# A nanobody against 5-formyltetrahydrofolate cyclo-ligase

Target, from Pseudomonadota: MKTVRKEKKSARLSMSNAVVGEKSSIIIKNLLKLNYLDEGNKVAAFYSFQNEPETKKLIKHLWSKEKGVYLPVTHEGSLRFFNYHSDSQLLINRFGIKEPDIDQAEEIQIQSIDIILMPLVAFDHSCNRIGMGSGFYDKALSALDDSKNRTHLIGLAYDFQKVEEIKPNKWDIPLDCIVTEKKVYHS

Starting nanobody, numbered sequentially like the target: QVKLQESGGGLVQPGGSLRLSCASSVPLSRFGRMGWYRQAPGKQRELVAGINIVGDTEYADSVKGRFTISRDDAKNTVFLQMNSLTTEDTAVYYCNAAEVDSYDIEEYWGQGTQVTVSS

Folding the sequences together gives this model.
């Protein structure tokens, strides 16, 4: 798994801005064909970092539909989610990630989010995913009770990030689907 | 394994200058952010300067205008140029790097290099 993570991250980082933009537009189109965003009102997105799929246009689209948009803020090994309005300012945290200003933005509890869009390092056809092992999303998602929660978990990725099979750990939370520029993978 | 190696510390008179270097065993493109922290005797470690992968910089208020962080991706090295030094800049300076992916964060630290500002 370490070699696979390294290969996938290296391939992502080598993409030109033009390729990132082109594939991101297709990923967003494929995402919008799904009914999840039509039905959900509170959407957690992410602000792309290091050639992750770009989400700016998606966020603007969500605002135009009067959806609530939330972005993650790193906090003590986990993630908290805060609103992001079109007139909000983002701060750059010490890791280079753009985040809501927690002194100005209002926090949402993860159980109140209808859809969580997240990046990833690698995934398989069953929608298992891997990151670098710190598990920030997994820790945040652990607050969801699968039997009572309707939150949809959607990964945005490039198709080259697919691997043949991931052996999930006991604590790993699979996604409902993963959207790439080539297809949508369902769990 | 990621290793960070600081150099360039030493003894300098007030008003003097030093340039710290931090060599990385891996390409800097793996890190979302690199930076310098310092720890003076009896104090907590504090941020001095940071630089992200796109070149945006951040400085502690106490060093703004005097210190400059920069990076050289071809040499896998981050620098801290320290000008107009005062005795309050005396500390061990540590290189820090953060690898960030999908909101997972892993930090790496150098061993530190001593900077002493003394007349």
């Amino acid at each position: 798994m370490k070699t696979v993570r390294k290969e996938k991250k290296s391939a992502r980082l080598s993409m030109s801005n033009a390729v990132v933009g082109e594939k991101s537009s297709i990923i967003i189109k494929n995402l919008l064909k799904l009914n999840y965003l039509d039905e959900g009102n509170k959407v957690a997105a992410f602000y792309s970092f290091q050639n992750e799929p770009e989400t700016k246009k998606l966020i603007k689209h969500l605002w135009s539909k009067e959806k609530g948009v939330y972005l993650p803020v790193t906090h003590e090994g986990s993630l908290r989610f805060f609103n992001y309005h079109s007139d909000s300012q983002l701060l750059i945290n010490r890791f280079g990630i753009k985040e809501p200003d927690i002194d100005q933005a209002e926090e949402i509890q993860i159980q109140s989010i209808d859809i969580i869009l997240m990046p990833l390092v690698a995934f398989d056809h069953s929608c298992n995913r891997i990151g670098m092992g710190s598990g920030f999303y997994d820790k945040a998602l652990s607050a969801l009770d699968d039997s009572k929660n309707r939150t949809h978990l959607i990964g945005l990725a490039y198709d080259f990030q697919k691997v043949e099979e991931i052996k999930p750990n006991k604590w790993d939370i699979p996604l409902d689907c993963i959207v790439t520029e080539k297809k949508v993978y369902h769990s | 394994q990621v290793k960070l190696q600081e150099s360039g510390g030493g003894l300098v008179q007030p008003g003097g200058s030093l340039r710290l270097s931090c060599a990385s065993s891996v390409p800097l493109s793996r890190f979302g952010r690199m930076g310098w922290y310092r720890q003076a005797p009896g104090k907590q470690r504090e941020l001095v300067a940071g630089i992200n992968i796109v070149g945006d910089t951040e400085y502690a208020d106490s060093v703004k205008g005097r210190f400059t962080i920069s990076r050289d991706d071809a040499k896998n090295t981050v620098f801290l140029q320290m000008n107009s030094l005062t005795t309050e800049d005396t500390a061990v300076y540590y290189c820090n790097a953060a690898e960030v992916d999908s909101y997972d964060i892993e930090e790496y630290w150098g061993q530190g290099t001593q900077v002493t500002v003394s007349s």

All structures and binding changes described here are computed predictions, not experimental observations.

## Gly32 to Arg, Ser102 to Asp

Do these mutations disrupt the binder's association with the target? Yes, severely, by prediction, and the starting design stays. Gly32 in CDR1 lies just off target Phe49, Gln50 and Phe95, while Ser102 in CDR3 hydrogen-bonds to target Glu52 and Leu120. The mutant has no reliable pose, but either site may be too tight for a larger, charged residue.

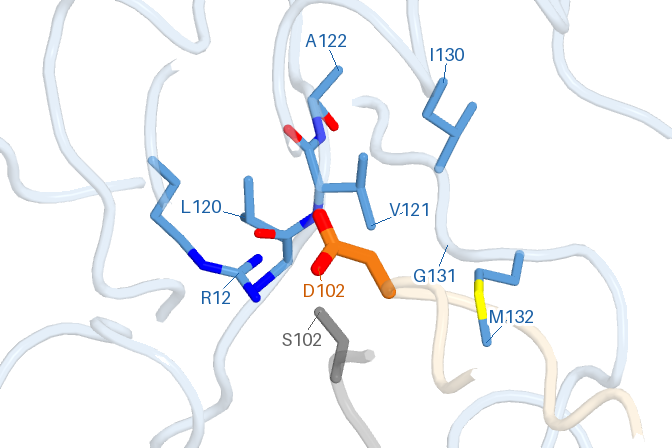
Ser102 to Asp, overlaid on the earlier pose near target Arg12, Leu120 and Met132, with the old side chain gray, the new one orange and target residues blue. These views use one predicted model apiece and draw its polar contacts as dashes; the discussion ignores those that don't recur across predictions.

## Asp56 to Tyr, Ile105 to Val

Does this pair improve complementarity at the interface? No, predicted binding is essentially unchanged, and neither mutation is kept. Asp56 in CDR2 only grazes target Ile92, and tyrosine finds no lasting partner. In CDR3, Val105 loses target Thr74 but still rests against Phe95 and Phe136, suggesting that a shorter branched side chain suffices.

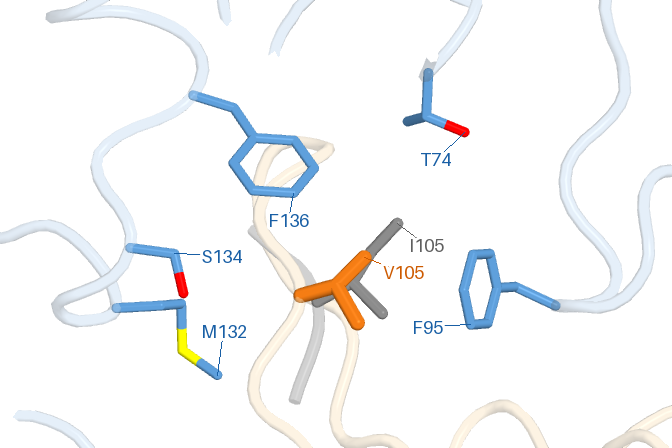
Ile105 to Val, with target Thr74, Phe95 and Phe136.

## Arg33 to Ala, Tyr103 to Trp

Do these mutations make the nanobody a weaker binder? Yes, a much weaker one in the model, so both are dropped. Arg33 in CDR1 lies against target Arg94 and Phe95. Tyr103 in CDR3 fills a pocket lined by target Phe46, Pro72, Leu79, Ile97, Pro119 and Tyr137. No dependable pose emerges; tryptophan may overfill that pocket, though alanine also gives up packing surface.

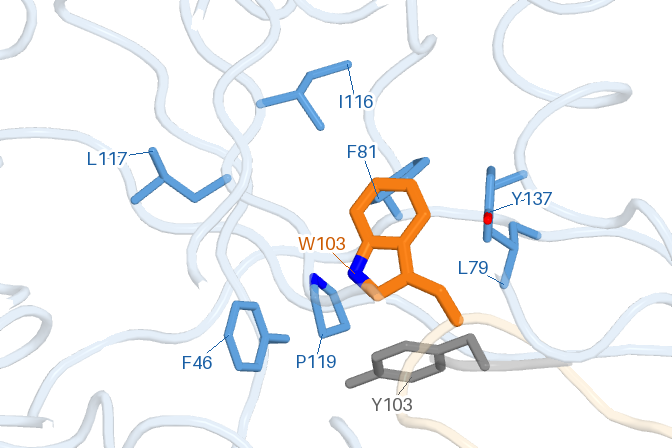
Tyr103 to Trp, with target Phe46, Leu79, Pro119 and Tyr137.

## Asp56 to Thr, Glu99 to Asp

How does this mutant stack up against the best design so far? It falls behind in predicted binding and is set aside. Thr56 loses the faint touch on target Ile92. In CDR3, Asp99 keeps glutamate's salt bridge to target Lys9 and its packing against Met132. Such similar contacts do not explain the decline.

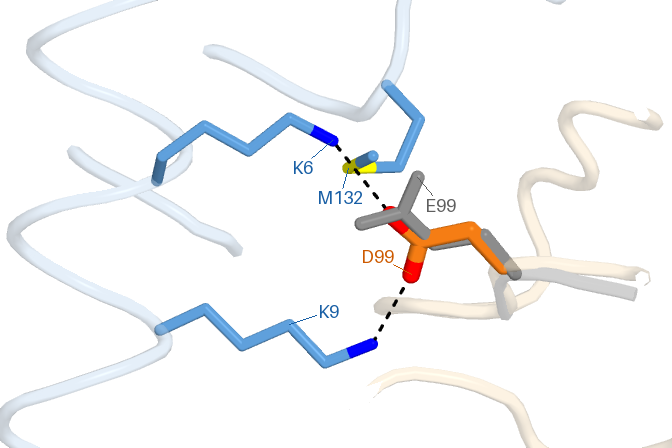
Glu99 to Asp, with target Lys6, Lys9 and Met132.

## Asp101 to Met, Ser102 to Tyr

Is this pair a gain or a loss for binding? Seemingly a loss, going by the prediction, and it is not kept. Asp101 in CDR3 forms a salt bridge with target Arg12, which neutral methionine cannot replace. Tyrosine may also crowd the space Ser102 occupies beside target Pro119 and Leu120. The mutant's placement is uncertain, so both explanations are tentative.

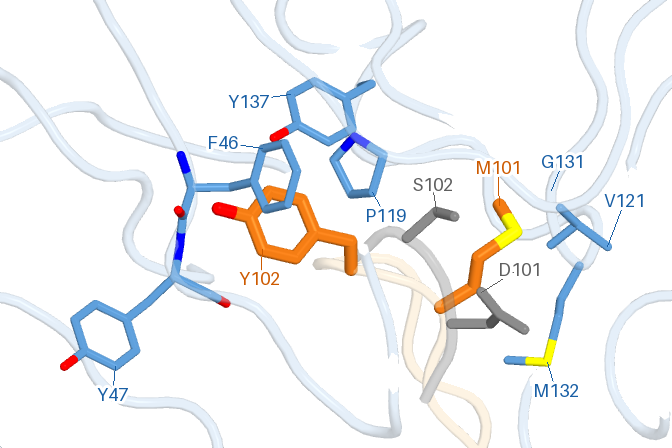
Asp101 to Met and Ser102 to Tyr, overlaid on the earlier pose near target Pro119, Val121 and Met132.

## Val100 to Thr, Ser102 to Ile

Do these mutations disrupt association with the target? Yes, the model predicts a large disruption, and the starting design remains. Val100 in CDR3 touches target Phe49, Phe95 and Ile97, a greasy patch that may suit threonine's hydroxyl poorly. Isoleucine at 102 adds bulk and removes a hydroxyl. With no convincing pose, their effects cannot be separated.

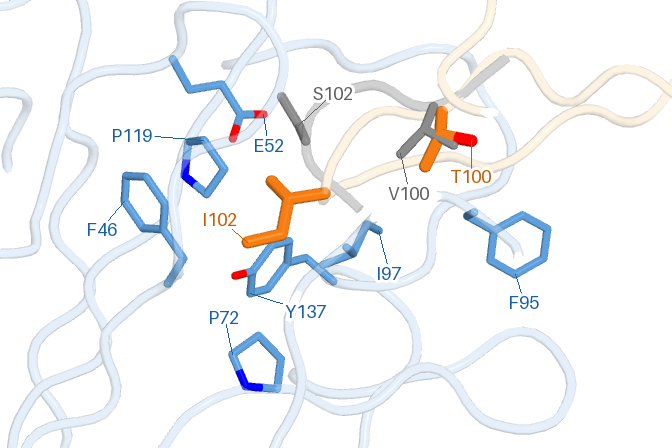
Val100 to Thr and Ser102 to Ile, overlaid on the earlier pose near target Phe95, Ile97 and Pro119.

## Ser29 to Arg, Arg30 to Phe

Does this CDR1 pair improve complementarity at the interface? Yes, predicted binding improves greatly, and the mutant becomes the best design so far. Positions 29 and 30 keep their backbone hydrogen bonds to target Gln50 and Lys9, respectively, and Phe30 adds packing against target Lys6 and Lys9. A ring plausibly suits this basic helix better than arginine, since it can lie along the lysines' hydrocarbon stems without repulsion, though Arg29 may contribute too. Binder Glu99 also gains a salt bridge to target Arg5, while binder Glu107 loses its bridge to Arg94.

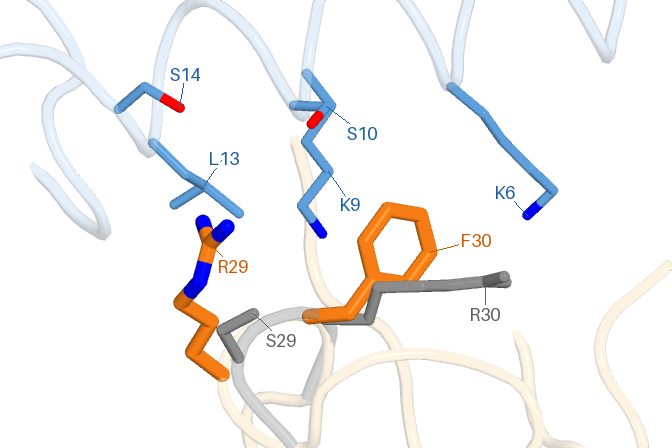
Ser29 to Arg and Arg30 to Phe, with target Lys6, Lys9 and Leu13.

## Phe30 to Gln, Asp104 to Arg

Do these mutations make the nanobody a weaker binder? Yes, it is predicted to be weaker, so Phe30 and Asp104 stay. Gln30 trades packing on target Lys6 and Lys9 for contacts with Leu13 and Gln50. Asp104 in CDR3 hydrogen-bonds to the backbone of target Met132, Gly135 and Phe136. Arginine loses those bonds and brings a positive charge near target Arg5. Either change could be costly.

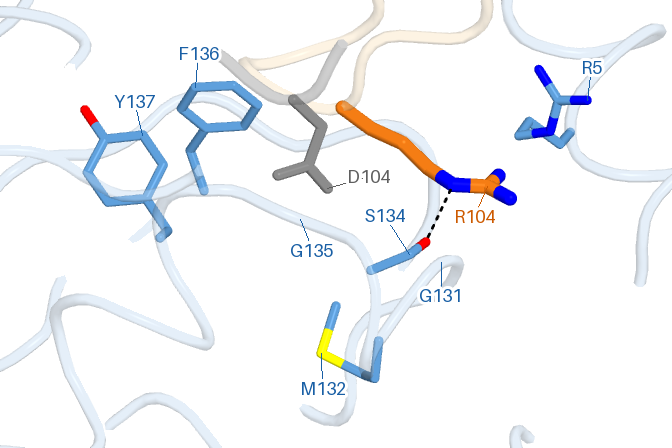
Asp104 to Arg, with target Arg5, Met132, Gly135 and Phe136.

## Asp101 to Trp, Ile105 to Met

How does this mutant compare with the best design so far? It is far behind in computed binding and is discarded. Trp101 removes the charge that pairs with target Arg12 and adds bulk beside Val121 and Met132. Met105 replaces the branched side chain resting on target Phe95 and Phe136. No trustworthy pose is found, though the lost salt bridge is a reasonable suspect.

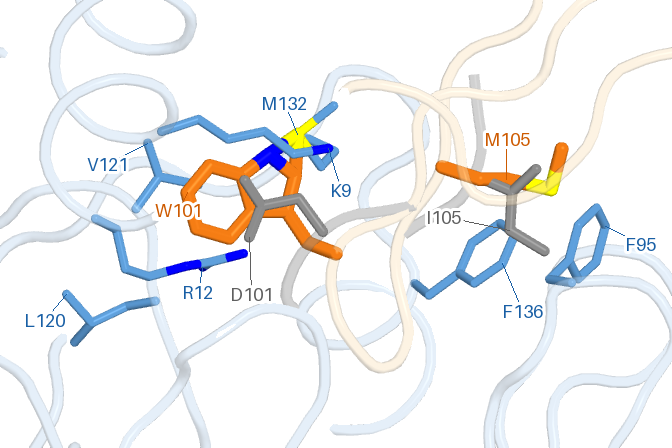
Asp101 to Trp and Ile105 to Met, with target Arg12, Phe95, Met132 and Phe136.

## Arg33 to Leu, Asp104 to Asn

Would you call this pair a gain or a loss? Seemingly neither: predicted binding is about level, and the pair is not adopted. Leu33 preserves packing against target Arg94 and Phe95 without arginine's like charge. Asn104 retains the hydrogen bonds to the backbone of target Met132, Gly135 and Phe136. Compact shape and hydrogen bonding may therefore matter more at 104 than negative charge.

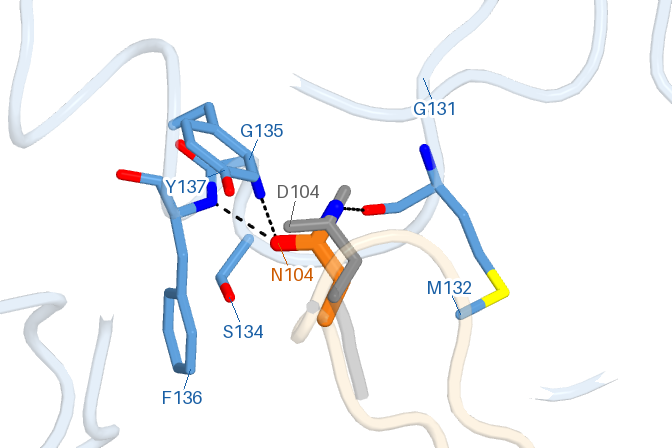
Asp104 to Asn, with target Met132, Gly135 and Phe136.

## Phe31 to Leu, Tyr103 to Pro

Do these mutations disrupt association with the target? Yes, heavily, in the prediction, and both are left behind. Phe31 in CDR1 merely brushes target Gln50, whereas Tyr103 fills its pocket and hydrogen-bonds to the backbone of target Tyr47. The mutant cannot be placed with confidence, but proline would probably leave the pocket empty and constrain CDR3.

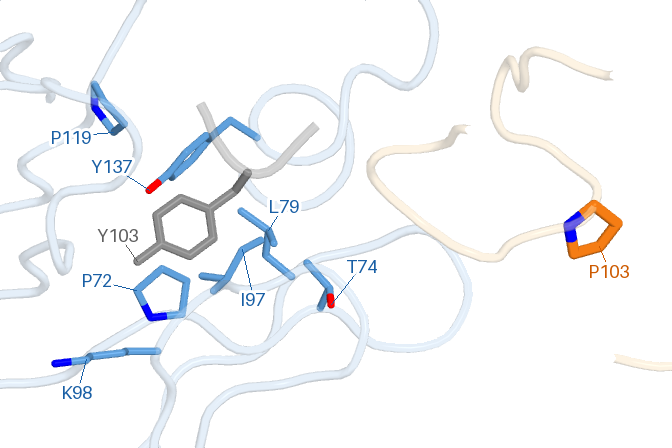
Tyr103 to Pro, overlaid on the earlier pose near target Pro72, Leu79 and Tyr137.

## Tyr103 to Gly, Ile105 to Pro

Does this pair improve complementarity at the interface? No, modelled binding worsens sharply, and neither is kept. Gly103 gives up the whole pocket, only skimming target Phe136. Pro105, which has no backbone NH, loses the hydrogen bond to target Ser134 along with packing on Phe95. Neighbouring binder Ser102 also loses its hydrogen bonds, suggesting that the damage spreads along the loop.

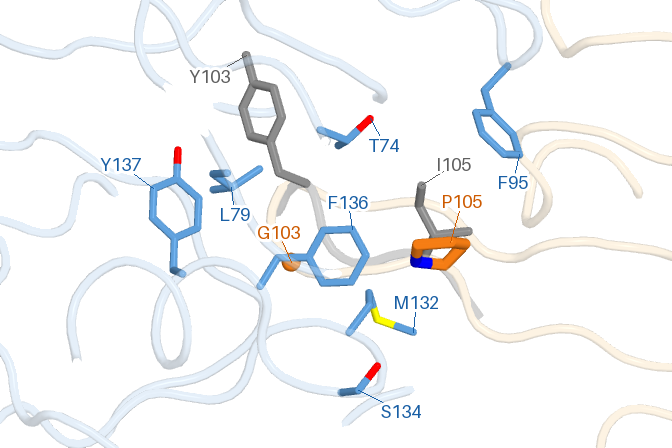
Tyr103 to Gly and Ile105 to Pro, with target Leu79, Phe95, Ser134 and Tyr137.

## Phe31 to Gln, Tyr108 to Ile

Do these mutations make the nanobody a weaker binder? Yes, weaker by prediction, so both aromatic residues stay. Gln31, like phenylalanine, hardly reaches target Gln50. Tyr108 in CDR3 lightly touches target Arg5 and Lys6, while isoleucine makes no steady contact. Binder Glu99 loses its salt bridge to target Arg5, so these peripheral rings may help position their neighbours.

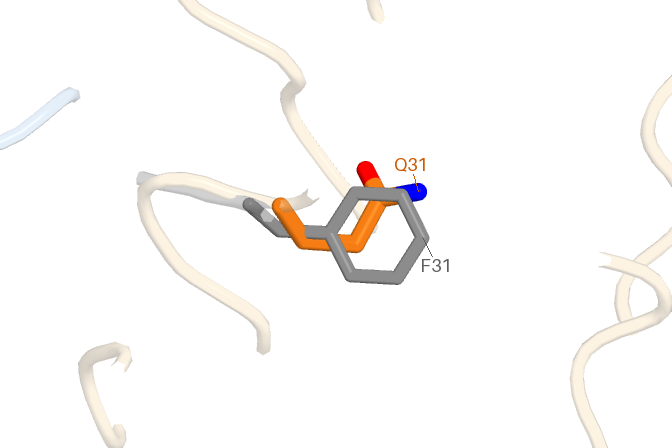
Phe31 to Gln, with no target residue close enough to be drawn.

## Gly32 to Asp, Asp56 to Asn

Where does this mutant stand against the best design so far? Far behind it in predicted binding, and it goes no further. Asn56 is a mild change at a site that scarcely meets target Ile92. Asp32 would put a charge beside target Phe49 and Phe95, which seems the likelier problem, although there is no reliable pose to check.

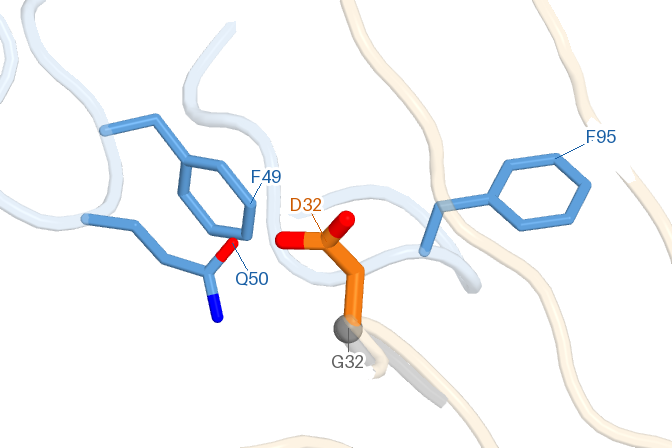
Gly32 to Asp, overlaid on the earlier pose near target Phe49, Gln50 and Phe95.

## Gly32 to Ala, Asp56 to Ile

Is this pair a gain or a loss for binding? Seemingly a gain, as computed, and the mutant becomes the best design so far. Ala32 packs against target Phe49 and Phe95, and Ile56 against target Ile92, where the old residues made only glancing contact. Binder Asn52 also gains a hydrogen bond to the backbone of target Arg94. Both mutations appear to fill hydrophobic gaps, so neither can take sole credit.

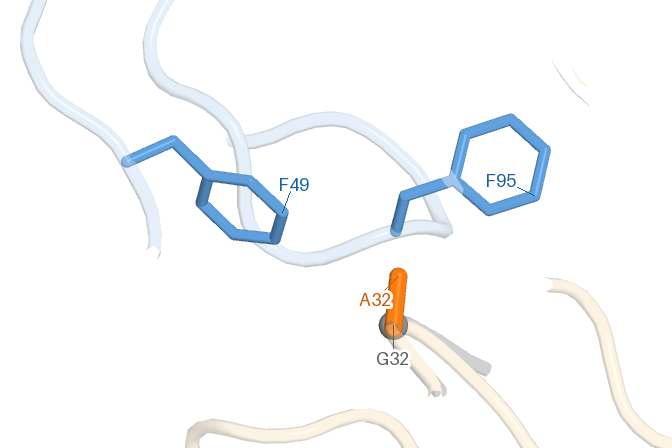
Gly32 to Ala, with target Phe49 and Phe95.

## Ala32 to Phe, Asp101 to Trp

Do these mutations disrupt association with the target? Yes, the predicted disruption is large, and both are rejected. Ala32 already reaches target Phe49 and Phe95, probably leaving little room for a ring. Trp101 gives up aspartate's salt bridges, now to both Arg5 and Arg12 of the target. No credible pose remains to apportion the loss.

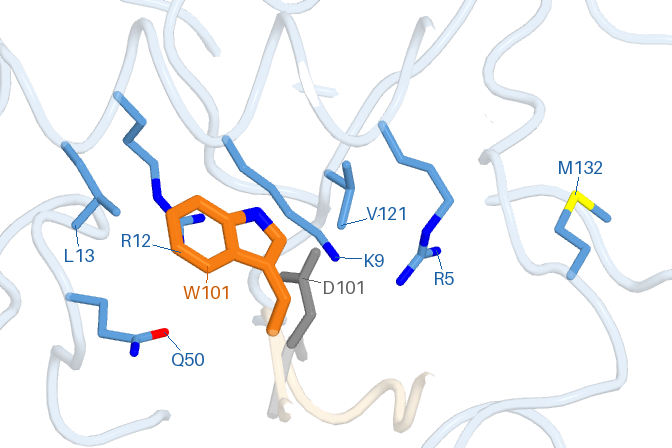
Asp101 to Trp, with target Arg5, Arg12, Val121 and Met132.

## What this target wants from a binder

The best design overall carries Ser29 to Arg, Arg30 to Phe, Gly32 to Ala and Asp56 to Ile. Its modelled interface is confident, and it is predicted to bind far better than the start.

Final sequence: QVKLQESGGGLVQPGGSLRLSCASSVPLRFFARMGWYRQAPGKQRELVAGINIVGITEYADSVKGRFTISRDDAKNTVFLQMNSLTTEDTAVYYCNAAEVDSYDIEEYWGQGTQVTVSS

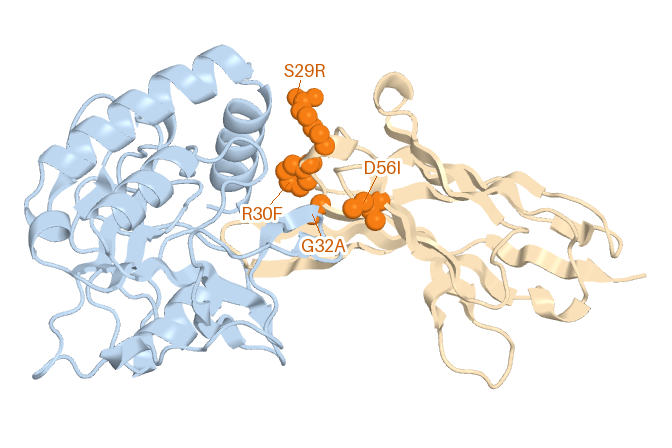
The final complex, with the target pale blue, the binder pale orange and the mutated side chains as orange spheres.

Because mutations came in pairs, preferences at single positions are inferences. The predictions favor keeping the CDR3 core: Tyr103 in the target's hydrophobic pocket, a small Ser102 beside target Pro119, and acidic Glu99 and Asp101 facing the target's basic helix. They favor aspartate or asparagine at 104 for hydrogen bonds to the target backbone, with Val100 and isoleucine or valine at 105 against target Phe95.

Around that core, they favor well-sized nonpolar side chains: Phe30, accompanied by Arg29, along the target's lysines, Ala32 against its Phe49 and Phe95, and Ile56 against its Ile92. Arginine or leucine appears to serve at 33, and Phe31 and Tyr108 seem worth retaining.

They argue against bulk or charge at binder positions 32 and 102, large hydrophobic residues in place of Asp101, arginine at 104, and tryptophan, proline or glycine in place of Tyr103.